Q: What is the starting design, and how does it sit? The target is an AB hydrolase-1 domain-containing protein from Novosphingobium, possibly just one domain of it.

Target: MKLVFVHGWGFGADFWDRLRARLPRRDHAVEDRGYFGDPRPVEWEGPCVAVVHSFGAMRLLSEPPASLHALIAINGFDRFVAGEGFPGVDPRTLDAMMVRFGRAPEKTLRDFRSRCGTCQPFGPIRAEILGADLARMRSSDLRYVIAGLDIPMLSLQAADDQIVPAAMRAEAFAGSEQLERRVHPSAGHLLPLDDPAWCAAAISEFLENT

Starting 72-residue minibinder: SLEEIIENMSSEQFKKLLEILDDYKEENGLDDDDDDDDSYYGYYYDYQYFYDDLRYFFNNPDFQKYLAARLQ

Predicted complex (target, then binder):
């Protein structure tokens, strides 16, 4: 079963390098949204498992492939902002980020990545796609998509995630009837970077039982 | 109260308010983003910092006048 990797906002295909190194016996396809260069979409031919991070979960759920056999979401969510019964991030926080992104996009991205837990430098950005995706994160509610998916799902979350607080991670993907949840006791928003071994072990166990 | 005003704003109104505040700060040399590494975490994404900033400037008569001239 091929694993298809979908990164989150402000990251790229190389986000997955450490986790993929821990899953060598599986076929991989790695999507790149094009935040830092040319986009590299994935061909969703044949049976596949999606491994998504953060906003990458919402990007996948916006157009779920028909060939999807399972979904593994890491630090992910099917809605980001609070509202409609979802205990998400205050929409004012994202509104303010969008204003600041319009004014100083590289500084805003650097500050966001720092909040996530990385000071790794990044190359020139494609501000238009980054800005449009912030607007999508602000306005989208994809919980109805989760409720309609009849596939096994694994949600990997982290207790010290500064982007996805405890109430939000408890409700993320709650519409799935085949949801397994695991919470790393001390990692943050960048679980695949912080503890790729923990992620790989959880993913391998999930795939053996699915 | 300020909190009541902010809570009753639409997203568009709130974003416009922040744009006006940022313009005012820039025009008056009040930007603190040019070399302050201490503000690296939280200052751009924590809406509590935005509320504290707004509260400070809403009590400033020069900003009150600036804001009034730009609201429609």
């Amino acid at each position: 079963m091929k694993l298809v990797f979908v990164h989150g906002w402000g990251f790229g295909a190389d986000f997955w390098d450490r986790l993929r190194a821990r899953l060598p016996r599986r076929d991989h396809a790695v999507e790149d949204r094009g935040y830092f260069g040319d986009p590299r979409p994935v061909e969703w031919e044949g049976p596949c498992v999606a491994v998504v991070h953060s906003f990458g979960a919402m990007r996948l759920l916006s157009e779920p492939p028909a060939s999807l056999h399972a979904l593994i979401a890491i630090n992910g969510f099917d809605r980001f902002v609070a509202g409609e019964g979802f205990p998400g991030v205050d929409p004012r926080t994202l509104d303010a980020m969008m204003v600041r992104f319009g004014r100083a996009p590289e500084k805003t991205l650097r500050d966001f990545r720092s909040r996530c837990g990385t000071c790794q430098p990044f190359g020139p950005i494609r501000a238009e796609i980054l800005g449009a995706d912030l607007a999508r994160m602000r306005s989208s509610d994809l919980r109805y998509v989760i409720a309609g998916l009849d596939i096994p799902m694994l949600s990997l979350q982290a207790a010290d995630d500064q982007i996805v607080p405890a109430a939000m991670r408890a409700e993320a993907f709650a519409g799935s009837e085949q949801l397994e949840r695991r919470v790393h006791p001390s990692a943050g928003h960048l679980l695949p970077l912080d503890d790729p071994a923990w992620c790989a072990a959880a993913i391998s166990e999930f795939l053996e039982n699915t | 109260s300020l909190e009541e005003i902010i809570e009753n704003m639409s997203s568009e109104q709130f974003k416009k308010l922040l744009e006006i505040l940022d313009d005012y700060k820039e025009e008056n040399g009040l930007d603190d983003d040019d070399d302050d590494d201490d503000s690296y975490y939280g200052y751009y994404y924590d809406y509590q910092y935005f509320y504290d900033d707004l509260r400070y400037f809403f009590n400033n008569p020069d900003f009150q006048k600036y804001l009034a001239a730009r609201l429609q």

A: Binder helix 2 lies along a target helix, with F14, K15 and L18 against the stretch from R92 to V99, and D22, D23 and E26 pairing with the target's R100 and R103. A binder loop and helix 3 add aromatic contacts. All structures here are computed rather than measured, as is every verdict on whether binding rises, falls or holds.

Q: The first round is D22E, in binder helix 2. D22 packs against the target's R100 and R103 and forms a salt bridge with R100. Is binding enhanced?

A: Yes, it is predicted to be, and this becomes the incumbent, the best design so far. E22 packs on R103 without the R100 bridge. The binder shifts, and its E19 gains a bridge to R103. The longer side chain may allow a better arrangement around that arginine.

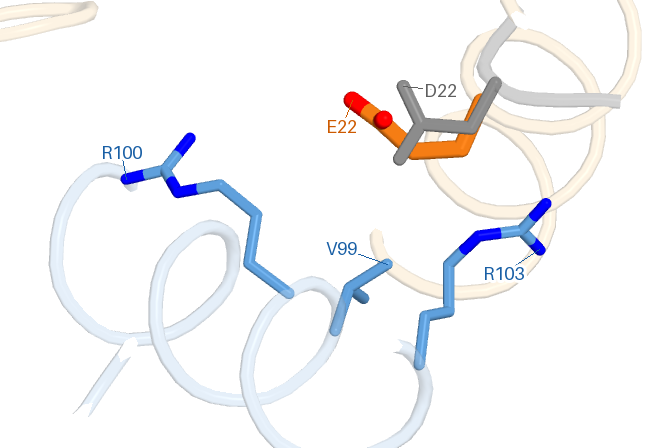
D22E near target V99, R100 and R103, with the old side chain gray, the new one orange and target residues blue. Only one of the repeated predictions is pictured each time, with dashes for its possible hydrogen bonds; the discussion ignores those that don't recur across predictions.

Q: Neighboring D23 forms a salt bridge with the target's R103. Would D23E count as affinity-maturing?

A: No, predicted affinity erodes. The pose moves and E23 only grazes R103. The charge is the same, so the extra methylene probably misplaces the carboxylate.

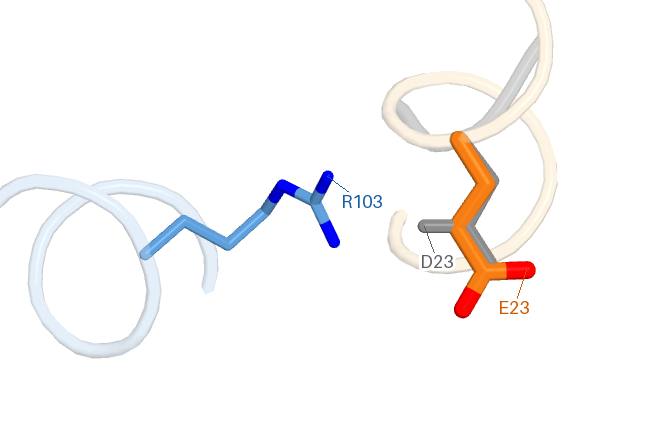
D23E beside target R103.

Q: E26, also in helix 2, bridges to the same arginine. How does E26P compare with the incumbent?

A: It falls far short in the prediction. P26 makes no lasting target contact, and binder E19 loses its bridge as the pose shifts. Proline removes the charge and lacks the backbone NH that a helix uses, so both effects may contribute.

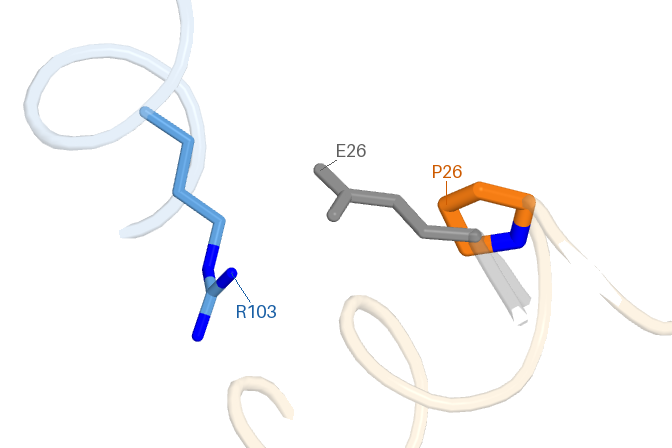
E26P with target R103.

Q: Y44, in the binder's loop, only brushes the target's R115. Would Y44D loosen the hold?

A: No, the modelled hold tightens, and the replacement joins D22E in the incumbent. D44 packs on target T93. The binder repositions, losing backbone hydrogen bonds to R92, while its Y43 packs on target V89 and P165 and forms a backbone-to-backbone hydrogen bond with Q162. Removing a little-used ring plausibly lets its neighbor settle against the target.

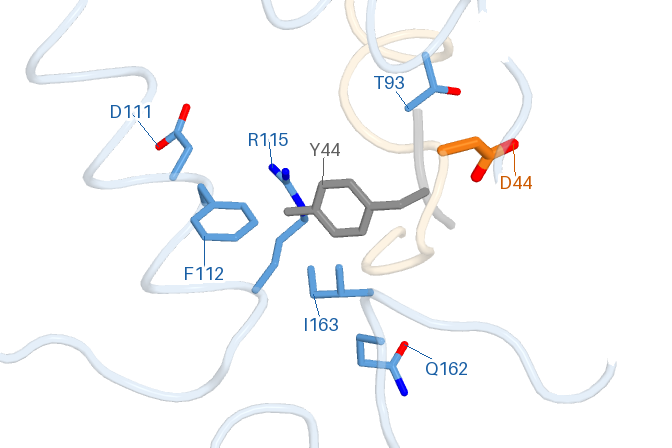
Y44D with target T93, D111, F112, R115, Q162 and I163.

Q: F50, in binder helix 3, rests on the target's A96, V99 and R100. Does F50Q enhance binding?

A: No, computed binding is greatly diminished. Q50 keeps only A96, and the shifted binder loses Y43's contacts with V89 and Q162. A flexible polar amide is probably a poor cover for a patch made of alanine, valine and the hydrocarbon stem of an arginine.

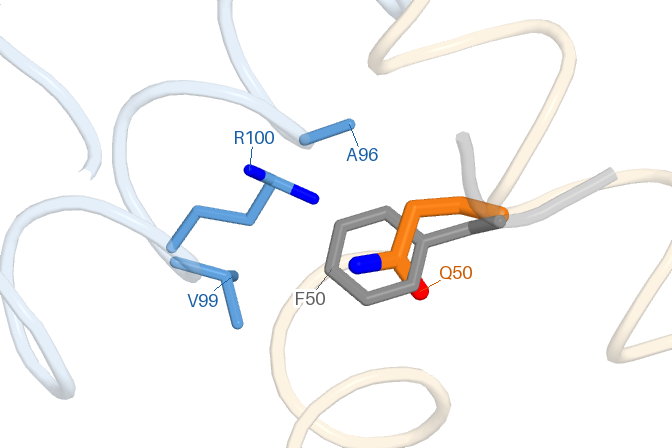
F50Q against target A96, V99 and R100.

Q: In helix 2, E19 packs on target V99 and bridges to R103. Is E19R an affinity-maturing change?

A: No, it erodes predicted affinity. R19 still touches V99, but the bridge is gone, the pose changes and binder Y43 loses its new contacts. A positive charge so near R103 is likely unwelcome.

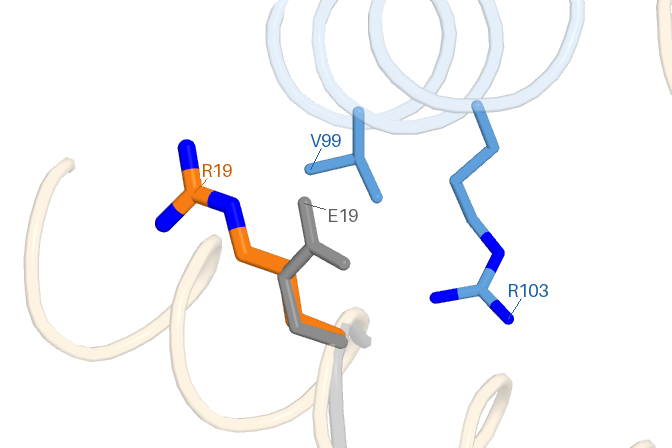
E19R near target V99 and R103.

Q: Back at F50, on the target's A96, V99 and R100, how does F50Y compare with the incumbent?

A: It is predicted to fall short. Y50 keeps A96 and R100 but not V99, and binder Y43 is again dislodged. Since glutamine fares worse still, the site seems to prefer a ring, and one without a polar tip.

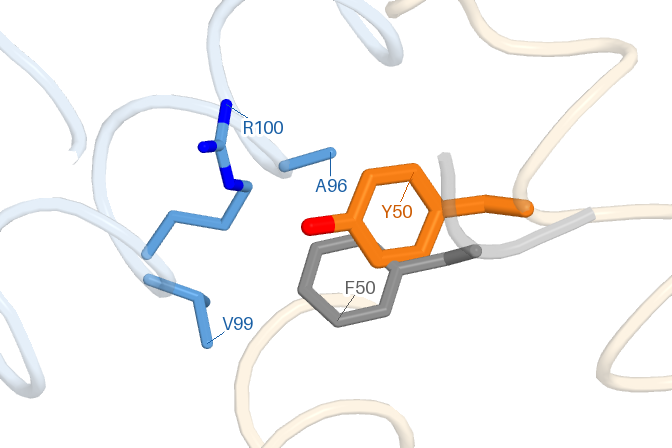
F50Y against target A96, V99 and R100.

Q: D46, in helix 3, packs on target T93, A96 and M97 and forms salt bridges with R100 and R115. Would D46P loosen the hold?

A: Yes, it loosens in the model. P46 touches only T93, and binder Y43 moves over to target S114 and R115. Proline cannot replace a carboxylate held between arginines, which is the likely cost.

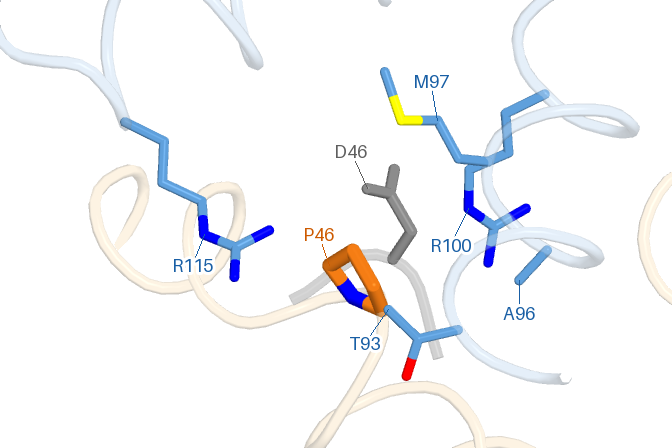
D46P with target T93, A96, M97, R100 and R115.

Q: F14, in helix 2, packs against the target's R92 and D95. Is binding enhanced by F14Q?

A: No, the prediction is far poorer. No reliable pose emerges, so new contacts cannot be described. The ring may be needed to seat this end of the helix, or to hold the binder's own fold together.

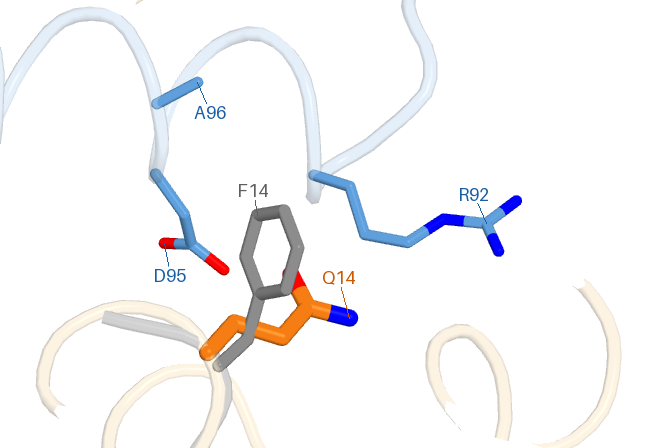
F14Q, with the variant laid onto the earlier design's pose, near target R92, D95 and A96.

Q: E19 still has its contact with target V99 and its bridge to R103. Would E19N mature affinity?

A: Yes, predicted affinity matures, and E19N is carried forward. N19 hydrogen-bonds to R103. Binder Y43 trades its V89 contact and its backbone bond with Q162 for a hydrogen bond to the backbone of target D161 and packing on Q162 and V164. With other acids already around R103, a neutral amide may bind it with less crowding of charge than glutamate and without arginine's repulsion.

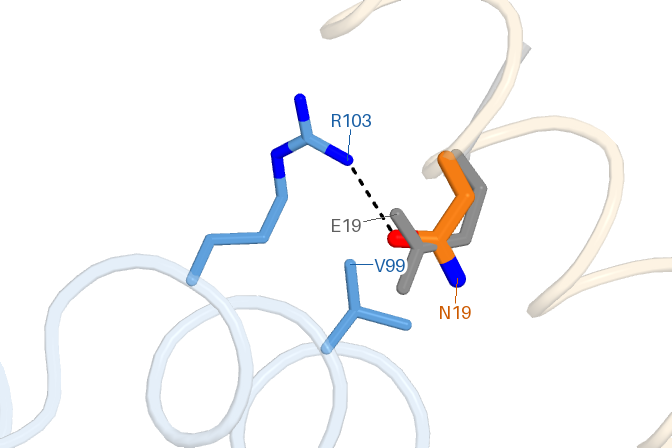
E19N near target V99 and R103.

Q: Loop residue Y43 now bonds to the target's D161 backbone and packs along Q162, I163, V164 and P165. How does Y43F measure up to the incumbent?

A: It falls well short, by a large predicted margin. F43 lies instead among target F80, V89, T93, M97, F112 and I163, and binder Y49 loses touch with R100. The hydroxyl apparently fixes the ring at the target loop, and the more hydrophobic surroundings do not make up for its loss.

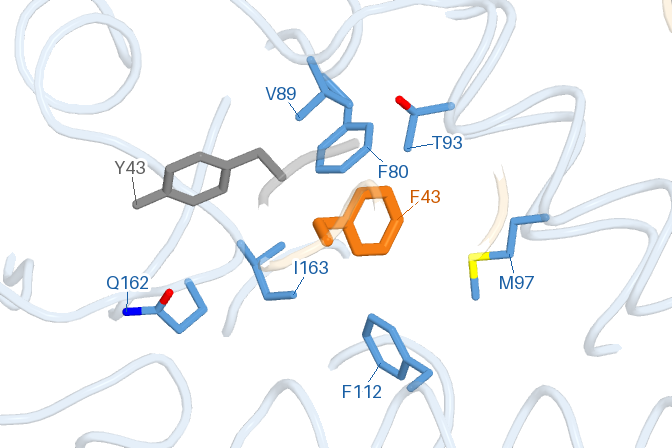
Y43F with target F80, V89, T93, M97, F112, Q162 and I163.

Q: Y49, in helix 3, packs on target R100. Would Y49E loosen the hold?

A: Yes, it is expected to loosen, even though E49 forms a salt bridge with R100. That arginine already pairs with binder D46, so a ring lying against it may be worth more than another acid.

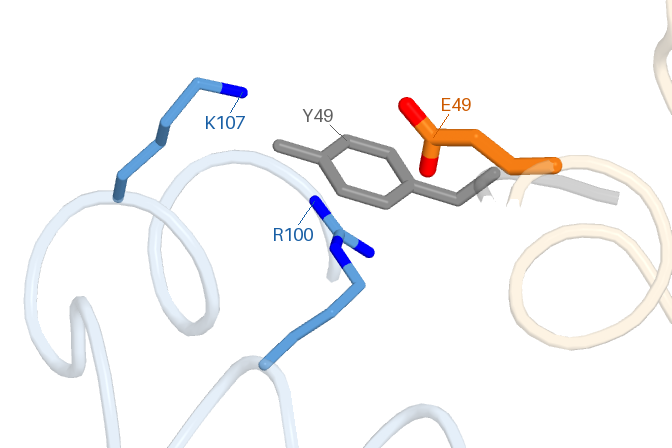
Y49E near target R100 and K107.

Q: Returning to F14, which rests on the target's R92 and D95, does F14Y enhance binding?

A: No, predicted binding is essentially unaltered, and the incumbent keeps F14. Y14 preserves both contacts and adds A96. Set beside the glutamine result, this suggests that the ring matters and that there is room for a hydroxyl.

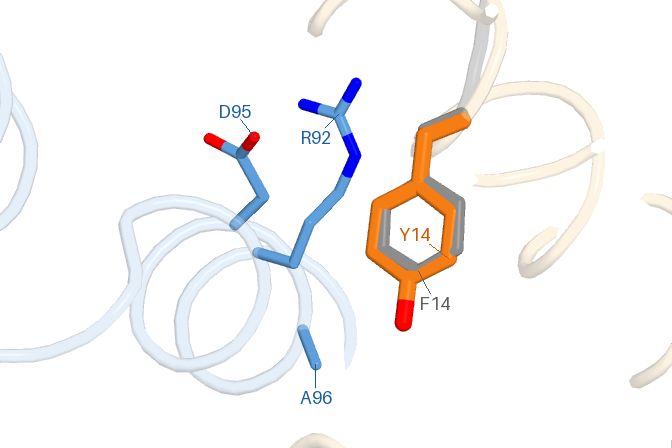
F14Y against target R92, D95 and A96.

Q: Y41, in the binder's loop, makes only glancing contact with target R115 and Q162. Would Y41P be affinity-maturing?

A: No, computed affinity erodes. P41 has no persistent target contact, the pose shifts, and binder Y43 loses D161, Q162 and I163. Proline may restrict the loop shape that presents Y43.

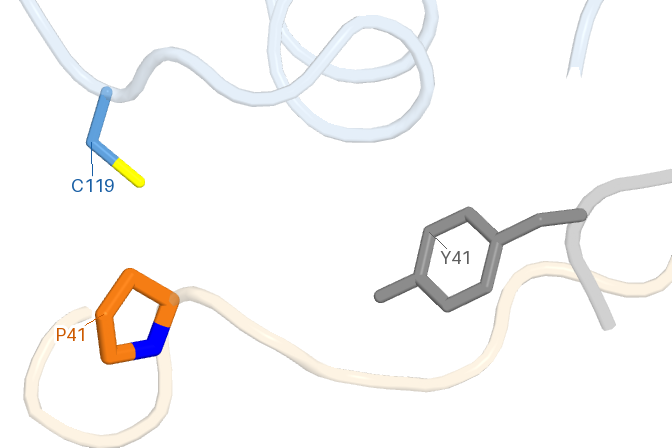
Y41P near target C119, with the old binder laid onto the new pose.

Q: F50 still covers target A96, V99 and R100. How does F50Y compare now that the incumbent carries N19?

A: It again falls short in the prediction. This time Y50 keeps the same partners, so the contacts do not explain the loss. Placing a hydroxyl at a largely nonpolar patch could carry a cost.

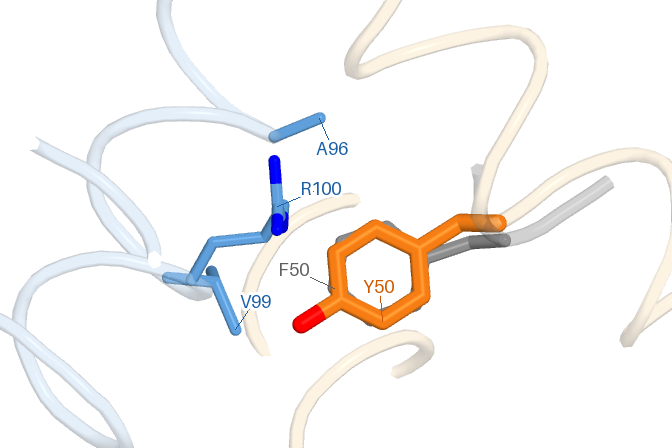
F50Y in the N19 background, against target A96, V99 and R100.

Q: D37, in the binder's acidic loop, has no regular contact with the target. Would D37N loosen the hold?

A: No, the modelled hold is about the same, and D37 stays. N37 also makes no sustained contact, so this charge probably matters little to the interface.

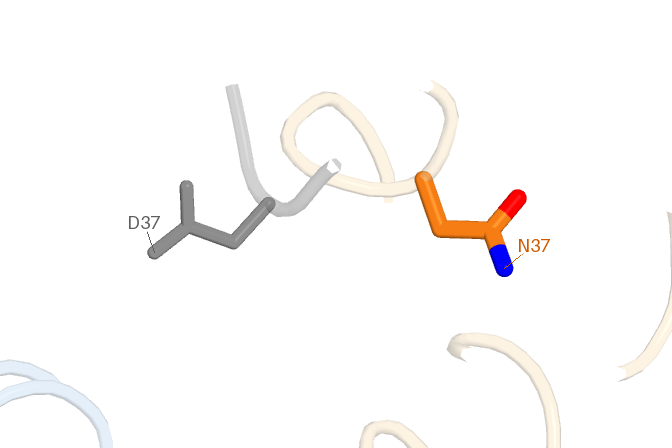
D37N, with the old binder laid onto the new pose and no target residue close enough to be drawn.

Q: E22, in helix 2, packs on target R103. Is binding enhanced by E22D, which restores the starting residue?

A: No, predicted binding is sharply diminished. D22 packs on R103 and even forms a salt bridge with it, but the binder shifts and Y43 loses D161, Q162 and I163. As in the first round, glutamate does better with no bridge of its own, so its length probably suits the overall pose.

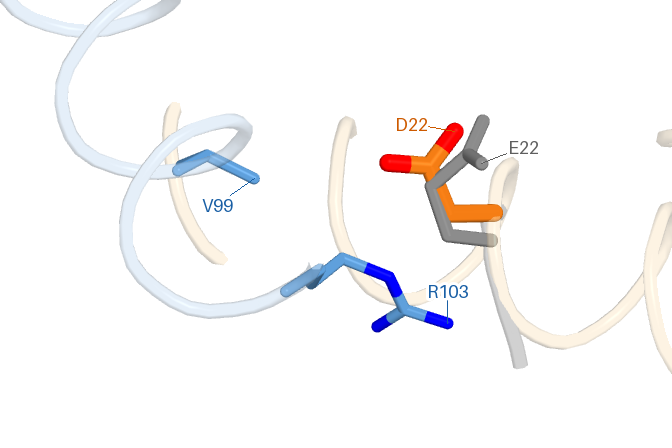
E22D near target V99 and R103.

Q: Which design comes out best overall?

A: The one carrying E19N+D22E+Y44D. It is predicted to bind far better than the start, and its modelled interface is confident.

Final binder: SLEEIIENMSSEQFKKLLNILEDYKEENGLDDDDDDDDSYYGYDYDYQYFYDDLRYFFNNPDFQKYLAARLQ

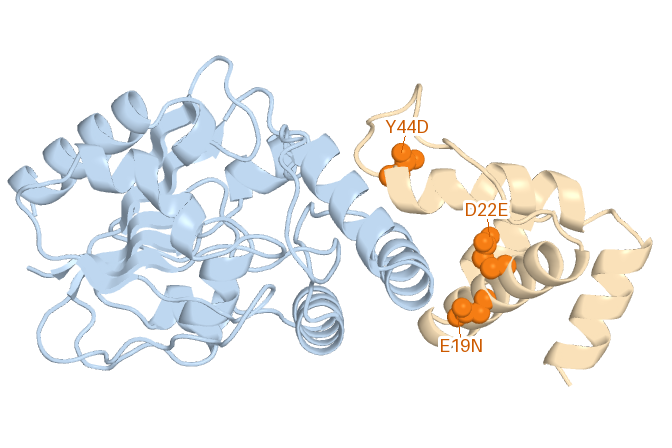
The whole final complex, with the target pale blue, the binder pale orange and the side chains that differ from the start as orange spheres.

Q: What does this target want from a binder?

A: The predictions favor a binder that covers the target helix from R92 to R103 while reaching the loop from D161 to P165. On the binder, that means an aromatic ring at 14, phenylalanine at 50 over the target's A96 and V99, and tyrosine at 43, with its hydroxyl available to the target loop. Aspartate does better than tyrosine at 44, apparently by helping Y43 into place.

The target's arginines favor particular partners. R103 is best served, among the residues tried, by the binder's neutral N19 together with E22, D23 and E26. Binder D46 pairs with R100 and R115, while Y49 lies against R100.

The predictions argue against a positive charge at 19, proline at 26, 41 or 46, glutamine in place of the rings at 14 and 50, and tyrosine at 50. They also argue against treating aspartate and glutamate as interchangeable, or valuing a new salt bridge without checking what it displaces. Many of the weaker variants pull Y43 off the target loop, even when the replacement is far away in the sequence.